Mutational analysis of an antibody Fv designed against a bacterial globin

The target is a globin from Betaproteobacteria. The site is a largely helical surface with adjoining glycine-containing loops, and it mixes nonpolar, polar and charged side chains.

Target sequence: MRFNTMMVIPLFCLGCMMQPKPEASLYQRIGGLPMLTRISNQTLDIVSKDPKTSRSFEGVKMKTLKESLTNFLCVKTGGDCVYEGETMHKSHADLHITTAEFELMVDVLRERLDVNGVGTREKNELLKILAPMKRDIVTD

Starting Fv: VH: EVQLVESGGGLVKPGGSLKLSCAASGFTFSDYFMSWVRQTPEKRLEWVAMINQIGSKTYYPDSVKGRFTISRDNAKNTLYLQMSSLRSEDTAMYYCARNLLVGEFAYWGQGTLVTVSS VL: DIQMTQSPASQSASLGESVTITCLASQTIESMLAWYQQKPGKSPQLLIYAADDLADGVPSRFSGSGSGTKFSFKISSLQAEDFVSYYCQQPFTFVLTFGGGTKLEIK

Structure prediction before any mutation:
């Protein structure tokens, strides 16, 4: 009869085991929606006013764009947000964004992450998530 | 309606300790950065502590660093400020504040008075 | 730390006039400046953030401008309830700092 042996083993081990806590999501480690909003707003304010990138933002409702980028980053980092915007290809198809313009916009985002104290690990994780999108945005 | 209600203020001698509490209601407490801001008798406003949504990061000015500890209990919707090694210059009205994003103070409580005097 | 120099410390004006209050930052804070109103015996209230964005429910007679190191706050067509104290504040660094305040008094 092995029934009693199995019951003793589980009881003996329960008090000694420490369960590891789940690691915080990238969303939480960056600072959640408050920090993503701050970074998105700063990035879009810079790129919409820089002559090298501003053409893509002419006539755009900046409040709507800021909300869309914030929600997009929230979803992509594992936050509990809803992104209902168009695909990256659809939303950028008429803009003819060059590789040079895209890289300048990414440089601004990288710099804003640094200024806002986002750690190197979190920054690299975010940029890795966003890197495949170049194909959907650039048309040169 | 957003409400923030501070408590725990009082008279304390230099070198003493005091713990302030802030009861929050009318919003999802765990979604927001929270802060303590004080106003001195000279009417200067001074930020003294900030905490992120989950309590994993805290921020302090040099004037209180090592003496003050901000904490939060998201299950109880309560913000705390543990003050120690109190000095006469810590005499102020202490406000609990809900941050707009990270650093702007969108909503403020009514305050609790801390007096540090011999 | 970023020091905020707010001027004037006090100012007199009449109903219906306009006033302007200034904040200078000791280094660039880009456009990251907030303005608060404080009535006697009450806690401060946020009026403006990001230099020029009005907080919800704030009347349009309040406005802000500036970037870099110099910022202005304007009240057009002063009403009786506006003769109270005002503070600027920068959230650009994670050591948050306020200006010294301006008391607005009725002539």
């Amino acid at each position: 009869m092995r029934f009693n042996t199995m019951m003793v083993i589980p009881l003996f081990c329960l008090g000694c085991m420490m369960q590891p806590k789940p690691e915080a999501s990238l969303y939480q480690r960056i600072g959640g929606l408050p920090m993503l909003t701050r970074i998105s707003n700063q990035t879009l304010d810079i790129v919409s006013k820089d002559p090298k990138t501003s053409r893509s933002f002419e006539g755009v409702k900046m409040k709507t764009l800021k909300e869309s980028l914030t929600n997009f980053l929230c979803v992509k980092t594992g936050g509990d947000c809803v992104y209902e915007g168009e695909t990256m290809h659809k939303s950028h198809a008429d803009l003819h964004i060059t590789t040079a313009e895209f890289e300048l916009m990414v440089d601004v985002l990288r710099e804003r992450l640094d200024v806002n104290g986002v750690g190197t690990r979190e920054k690299n994780e975010l940029l890795k998530i966003l890197a495949p999108m170049k194909r959907d945005i650039v048309t040169d | 309606e957003v409400q923030l209600v501070e408590s725990g203020g009082g008279l304390v001698k230099p070198g003493g300790s005091l713990k302030l509490s802030c009861a929050a209601s009318g919003f999802t407490f765990s979604d927001y950065f929270m802060s303590w801001v004080r106003q001195t008798p000279e009417k200067r406003l001074e930020w003294v502590a900030m905490i992120n949504q989950i309590g994993s990061k805290t921020y302090y000015p040099d004037s209180v660093k090592g003496r003050f500890t901000i904490s939060r209990d998201n299950a109880k919707n309560t913000l705390y400020l543990q003050m120690s090694s109190l000095r006469s210059e810590d005499t102020a009205m202490y406000y609990c504040a809900r941050n707009l994003l990270v650093g702007e103070f969108a909503y403020w409580g009514q305050g609790t008075l801390v007096t540090v005097s011999s | 730390d970023i020091q905020m120099t707010q001027s004037p410390a006090s100012q007199s004006a009449s109903l219906g006039e306009s006033v302007t209050i200034t904040c200078l930052a000791s280094q660039t804070i880009e456009s990251m400046l907030a303005w608060y109103q404080q009535k006697p015996g009450k806690s401060p209230q946020l009026l403006i953030y990001a230099a020029d964005d009005l907080a919800d429910g704030v009347p349009s007679r309040f406005s802000g401008s500036g970037s870099g190191t110099k910022f202005s706050f304007k009240i057009s067509s002063l009403q009786a309830e506006d003769f109270v104290s005002y503070y600027c504040q920068q959230p650009f660094t994670f050591v948050l700092t306020f200006g010294g305040g301006t008391k607005l008094e009725i002539k």

All structures and outcomes described here come from computation, not from experiment. Binder residues carry the prefix H: (heavy chain) or L: (light chain), and target residues have none. Numbering is sequential along each chain and follows no antibody scheme. Each step is compared with the baseline, the best design up to that point.

1. H:Q53F replaces a CDR-H2 glutamine that lies against Gly31 and hydrogen-bonds to its backbone. Predicted binding is greatly reduced. The variant has no reliable pose, plausibly because a bulky ring without hydrogen-bonding groups is a poor partner for exposed backbone.

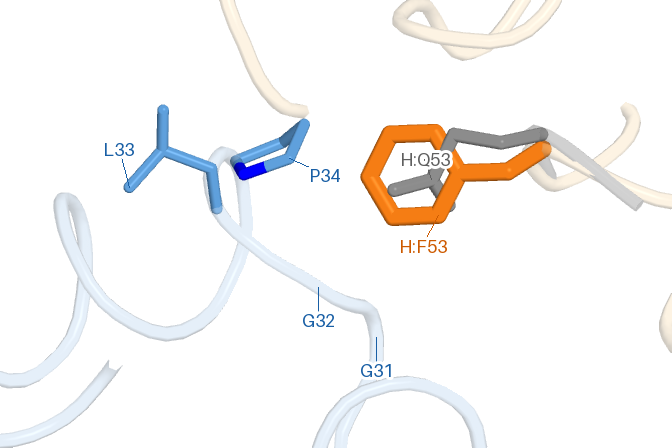
H:Q53F overlaid on the baseline pose, with the old side chain in gray, the new one in orange and target residues Gly31 to Pro34 in blue. Only one of the repeated predictions is pictured each time, with dashes for its possible hydrogen bonds; the discussion ignores those that don't recur across predictions.

2. H:K57D reverses the charge of a CDR-H2 lysine that only grazes Gly117. The variant ranks far worse. It cannot be placed on the target with confidence, and so faint an original contact does not explain the loss, although lysine's charge or reach may matter.

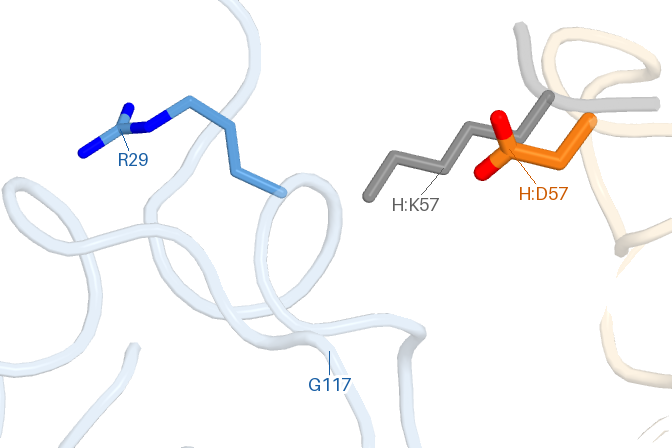
H:K57D with target residues Arg29 and Gly117.

3. In CDR-L3, L:P91Y replaces a proline whose backbone hydrogen-bonds to Arg38. Predicted binding is improved, and the variant becomes the baseline. L:Tyr91 keeps that bond, while H:Leu101 gains packing on Pro34 and the H:Val102 backbone bonds to Arg38. Since the gains lie in CDR-H3, removing the rigid proline may help the neighboring loops settle onto the target.

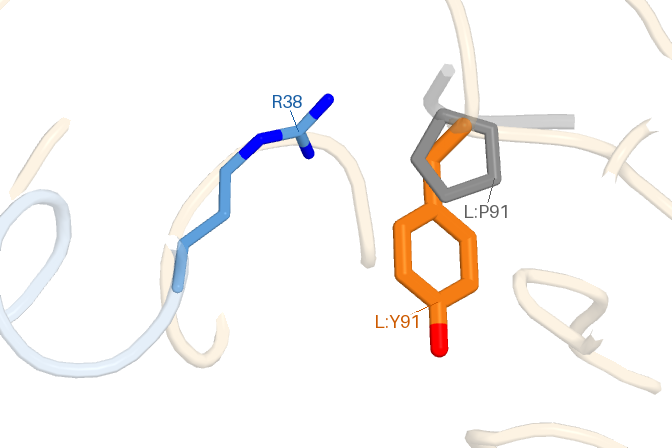
L:P91Y beside target residue Arg38.

4. H:I54M exchanges a branched CDR-H2 side chain, packed against Gln28, for a longer, flexible one. The result is a large drop in rank. H:Met54 makes no lasting contact, H:Phe33 and H:Gln53 stop packing on Gly31, and the H:Gln53 hydrogen bond moves from the backbone of Gln28 to that of Gly31. Isoleucine's shape appears to hold its neighbors in place.

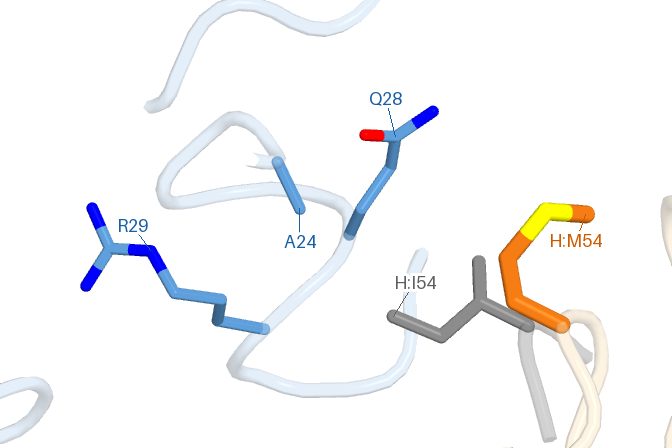
H:I54M with target residues Ala24, Gln28 and Arg29.

5. H:Q53M alters the glutamine that, in this baseline, bonds to the Gln28 backbone and rests on Gly31. Predicted binding falls sharply. No dependable pose emerges. Methionine is close to glutamine in size, which points to the missing polar amide as the likely cause.

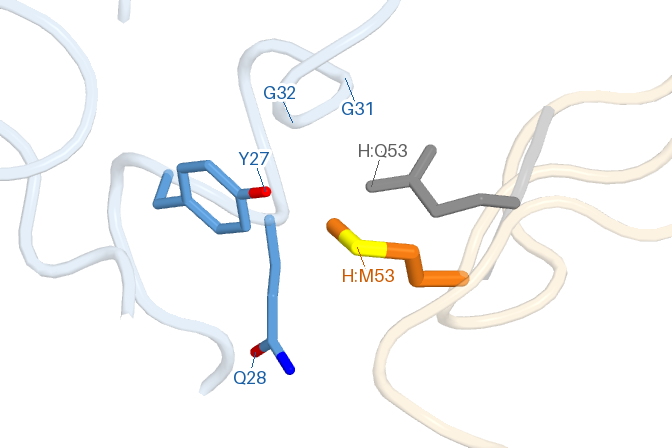
H:Q53M with target residues Tyr27, Gln28, Gly31 and Gly32.

6. H:L101G removes a CDR-H3 side chain that covers Pro34 and Thr37. Predicted binding is essentially unchanged, and the baseline keeps leucine. Glycine only brushes Pro34, suggesting that the leucine packing contributes little overall.

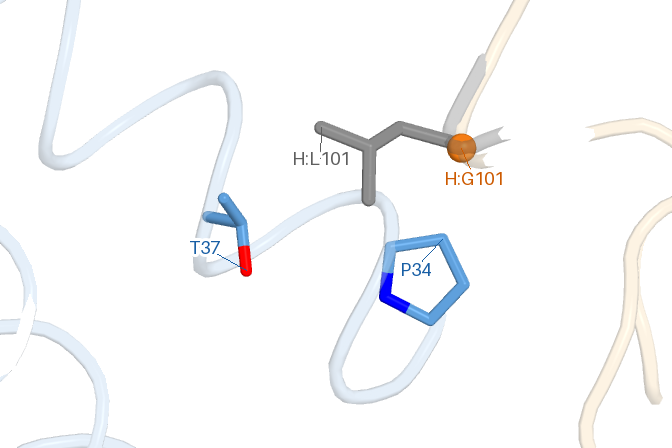
H:L101G near target residues Pro34 and Thr37.

7. H:F33A trims a CDR-H1 ring that sits against Gly31, Pro34 and Met35. This design ranks far below the baseline. Its placement is uncertain, probably because a methyl group cannot span the nonpolar patch that the ring covers.

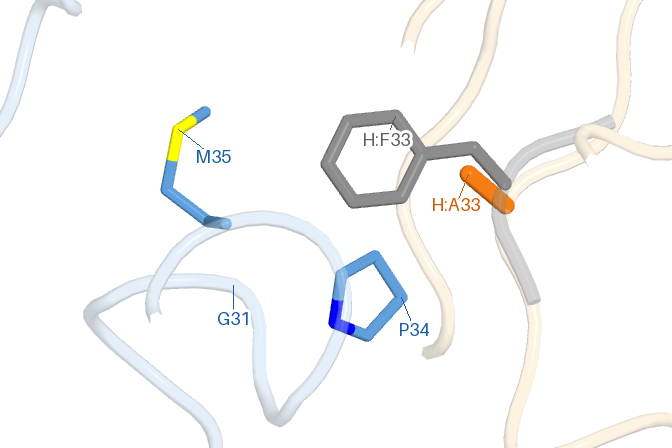
H:F33A overlaid on the baseline pose, with target residues Gly31, Pro34 and Met35.

8. H:F33Y adds a hydroxyl to the same ring over Gly31, Pro34 and Met35. Predicted binding is strongly reduced. No convincing pose is found, so aromatic character alone seems insufficient. The hydroxyl may lack either room or a hydrogen-bond partner.

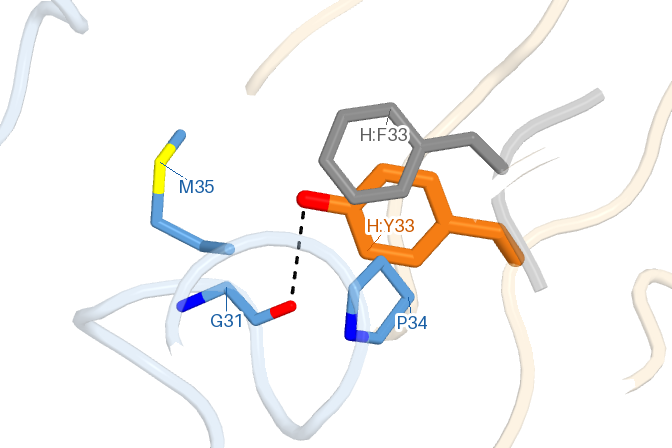
H:F33Y with target residues Gly31, Pro34 and Met35.

9. H:K57N puts a short, neutral amide in place of the lysine, which now hydrogen-bonds to the Gly117 backbone. The variant ranks much worse. H:Asn57 only skims Arg29 and Gly117, and the backbone bond from H:Val102 to Arg38 disappears. Together with the aspartate result, this suggests a need for lysine's length, its positive charge or both.

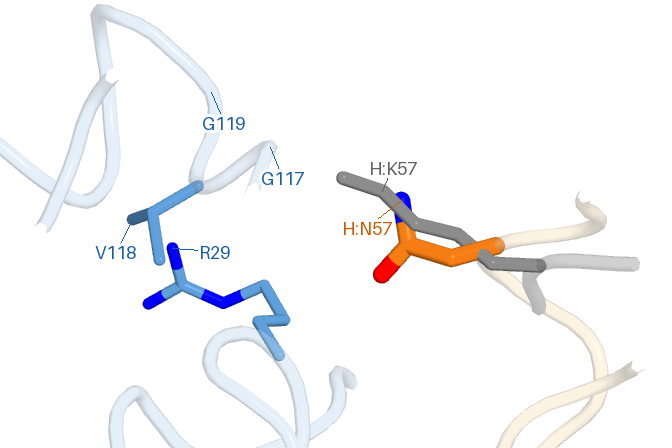
H:K57N with target residues Arg29 and Gly117 to Gly119.

10. L:F94M replaces a CDR-L3 ring that leans on Arg38 and Asn116. The design ranks better, and the mutation is carried forward with L:P91Y. L:Met94 packs on Asn116 alone, but H:Tyr59 gains a hydrogen bond to the Asn116 backbone, H:Gln53 adds one to Gln28, and L:Glu30 forms a salt bridge with Lys49. The slimmer, flexible side chain may let both chains seat more closely.

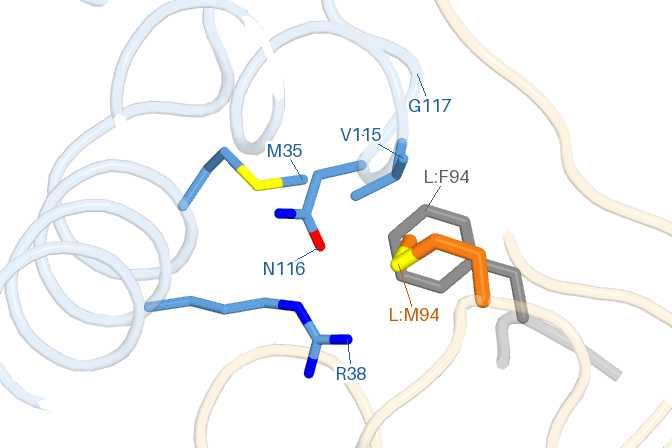
L:F94M with target residues Met35, Arg38 and Val115 to Gly117.

11. H:F33M substitutes a flexible nonpolar chain for the ring on Gly31, Pro34 and Met35. A large loss of predicted binding follows. The pose is again unresolved. With alanine and tyrosine also disfavored, this patch appears to require a flat, wholly nonpolar ring.

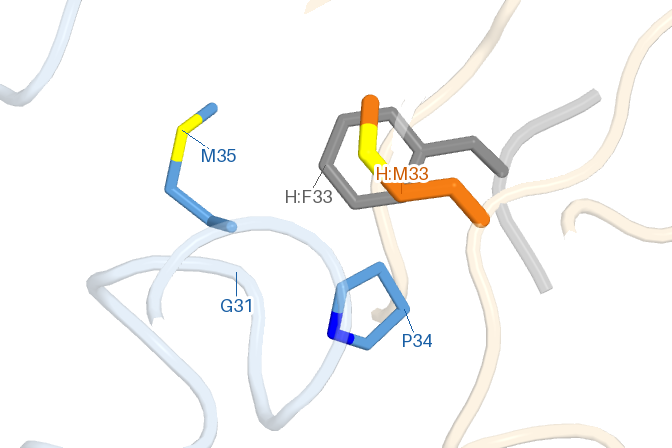
H:F33M beside target residues Gly31, Pro34 and Met35.

12. H:I54V shortens the isoleucine on Gln28 by one carbon. It ranks far worse than the baseline. Valine still touches Gln28, but H:Gln53 trades its hydrogen bonds there for the Gly31 backbone, H:Phe33 leaves Met35, and L:Glu30 comes near the like-charged Asp45. As with methionine, a small change of shape seems to shift the surrounding interface.

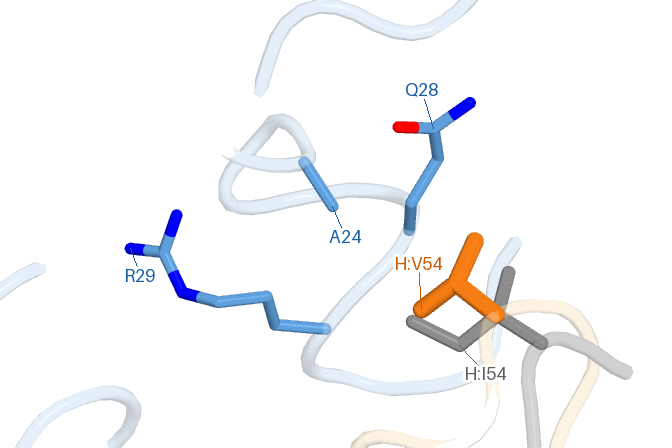
H:I54V with target residues Ala24, Gln28 and Arg29.

13. H:V102M lengthens a CDR-H3 valine nestled among Pro34, Met35 and Arg38. Predicted binding is severely reduced. There is no trustworthy pose to inspect, but the longer side chain may not fit so close to the helix.

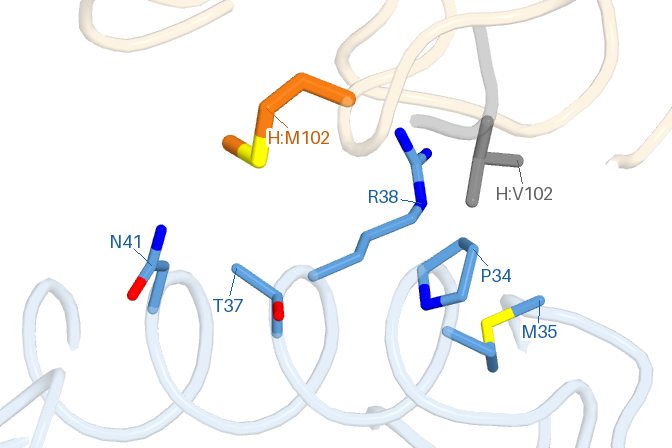
H:V102M overlaid on the baseline pose, with target residues Pro34, Met35, Thr37, Arg38 and Asn41.

14. In CDR-L1, L:E30Y replaces the glutamate that forms a salt bridge with Lys49. Predicted binding improves, and the mutation joins the baseline. L:Tyr30 lies across Asp45, Ile46 and Lys49, and L:Phe92 gains packing on Gln42. Broad ring contact probably outweighs an exposed salt bridge, and removing a negative charge near Asp45 may also help.

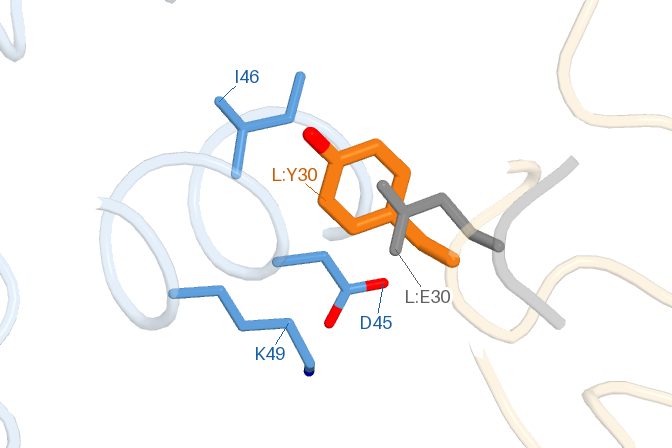
L:E30Y with target residues Asp45, Ile46 and Lys49.

15. H:L101F enlarges the leucine that contacts Pro34 and Thr37. The rank stays about level, so leucine is retained. Phenylalanine touches the same residues. Because glycine is also tolerated, side-chain size seems to matter little here.

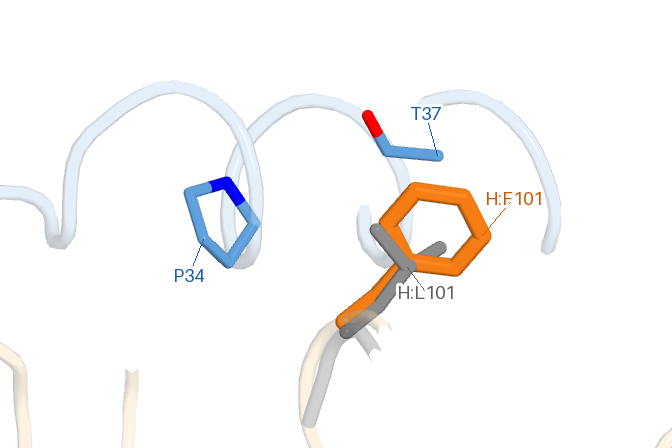
H:L101F with target residues Pro34 and Thr37.

16. H:Q53R introduces a long, charged side chain where glutamine bonds to the Gln28 backbone and packs against Gly31. The variant ranks worse. H:Arg53 rests on Pro34 instead, and H:Ile54 loses its packing on Gln28. Polarity may explain why arginine costs less than phenylalanine or methionine, but it appears too long to reproduce glutamine's bond.

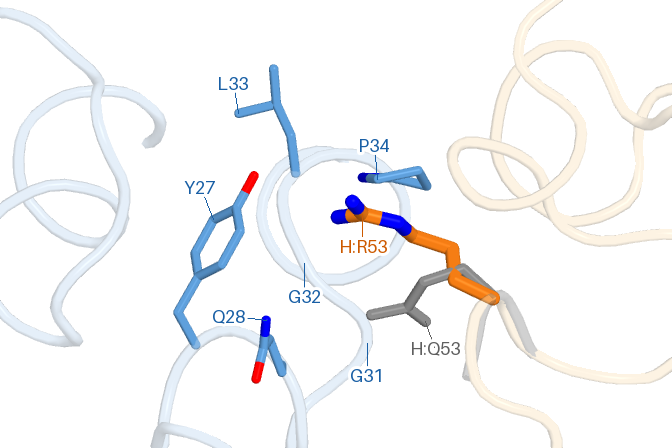
H:Q53R with target residues Tyr27, Gln28 and Gly31 to Pro34.

17. H:D31I places a nonpolar side chain at a CDR-H1 position that scarcely reaches Pro34. Predicted binding is about the same, and the mutation is not kept. Isoleucine's contact is equally marginal, consistent with a position on the rim of the interface.

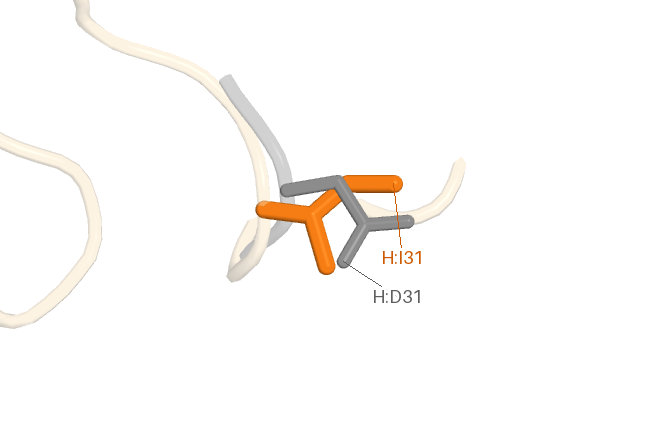
H:D31I, with no target residue close enough to be drawn.

The best design is the variant from step 14, which combines L:P91Y, L:F94M and L:E30Y with an unaltered heavy chain. It ranks far better than the starting Fv, and its interface is predicted with confidence.

Final Fv: VH: EVQLVESGGGLVKPGGSLKLSCAASGFTFSDYFMSWVRQTPEKRLEWVAMINQIGSKTYYPDSVKGRFTISRDNAKNTLYLQMSSLRSEDTAMYYCARNLLVGEFAYWGQGTLVTVSS VL: DIQMTQSPASQSASLGESVTITCLASQTIYSMLAWYQQKPGKSPQLLIYAADDLADGVPSRFSGSGSGTKFSFKISSLQAEDFVSYYCQQYFTMVLTFGGGTKLEIK

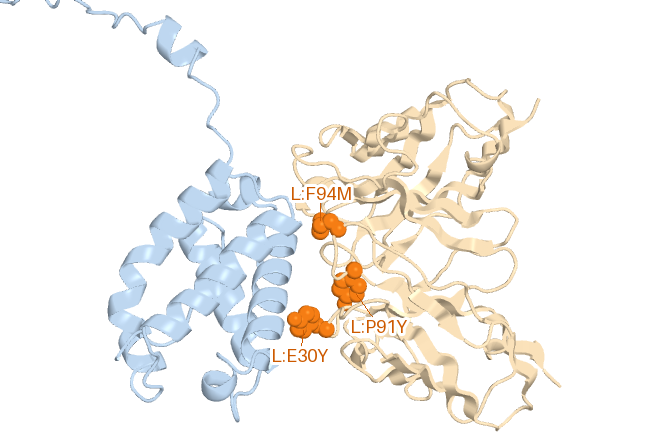
The final complex, with the target in pale blue, the binder in pale orange and side chains that differ from the start as orange spheres.

Against this globin, the predictions favor a closely fitted heavy-chain core. H:Phe33 supplies a nonpolar ring over Gly31, Pro34 and Met35, and H:Val102 a compact branched side chain against Pro34, Met35 and Arg38. H:Gln53 offers an amide to the Gln28 backbone, with H:Ile54 packed alongside, and the long, positive H:Lys57 is preferred near Gly117. Every substitution tried at these positions reduces predicted binding, so even conservative exchanges such as phenylalanine to tyrosine or isoleucine to valine are best avoided. H:Leu101 and H:Asp31 tolerate the changes tried but gain nothing from them.

On the light chain, the predictions favor tyrosine over glutamate at position 30, against Asp45, Ile46 and Lys49. They also prefer tyrosine to proline at 91, and flexible methionine to phenylalanine at 94, beside Asn116. Hydrogen bonds complete the modelled interface, from the backbones of L:Tyr91 and L:Phe92 to Arg38 and from H:Tyr59 to the Asn116 backbone.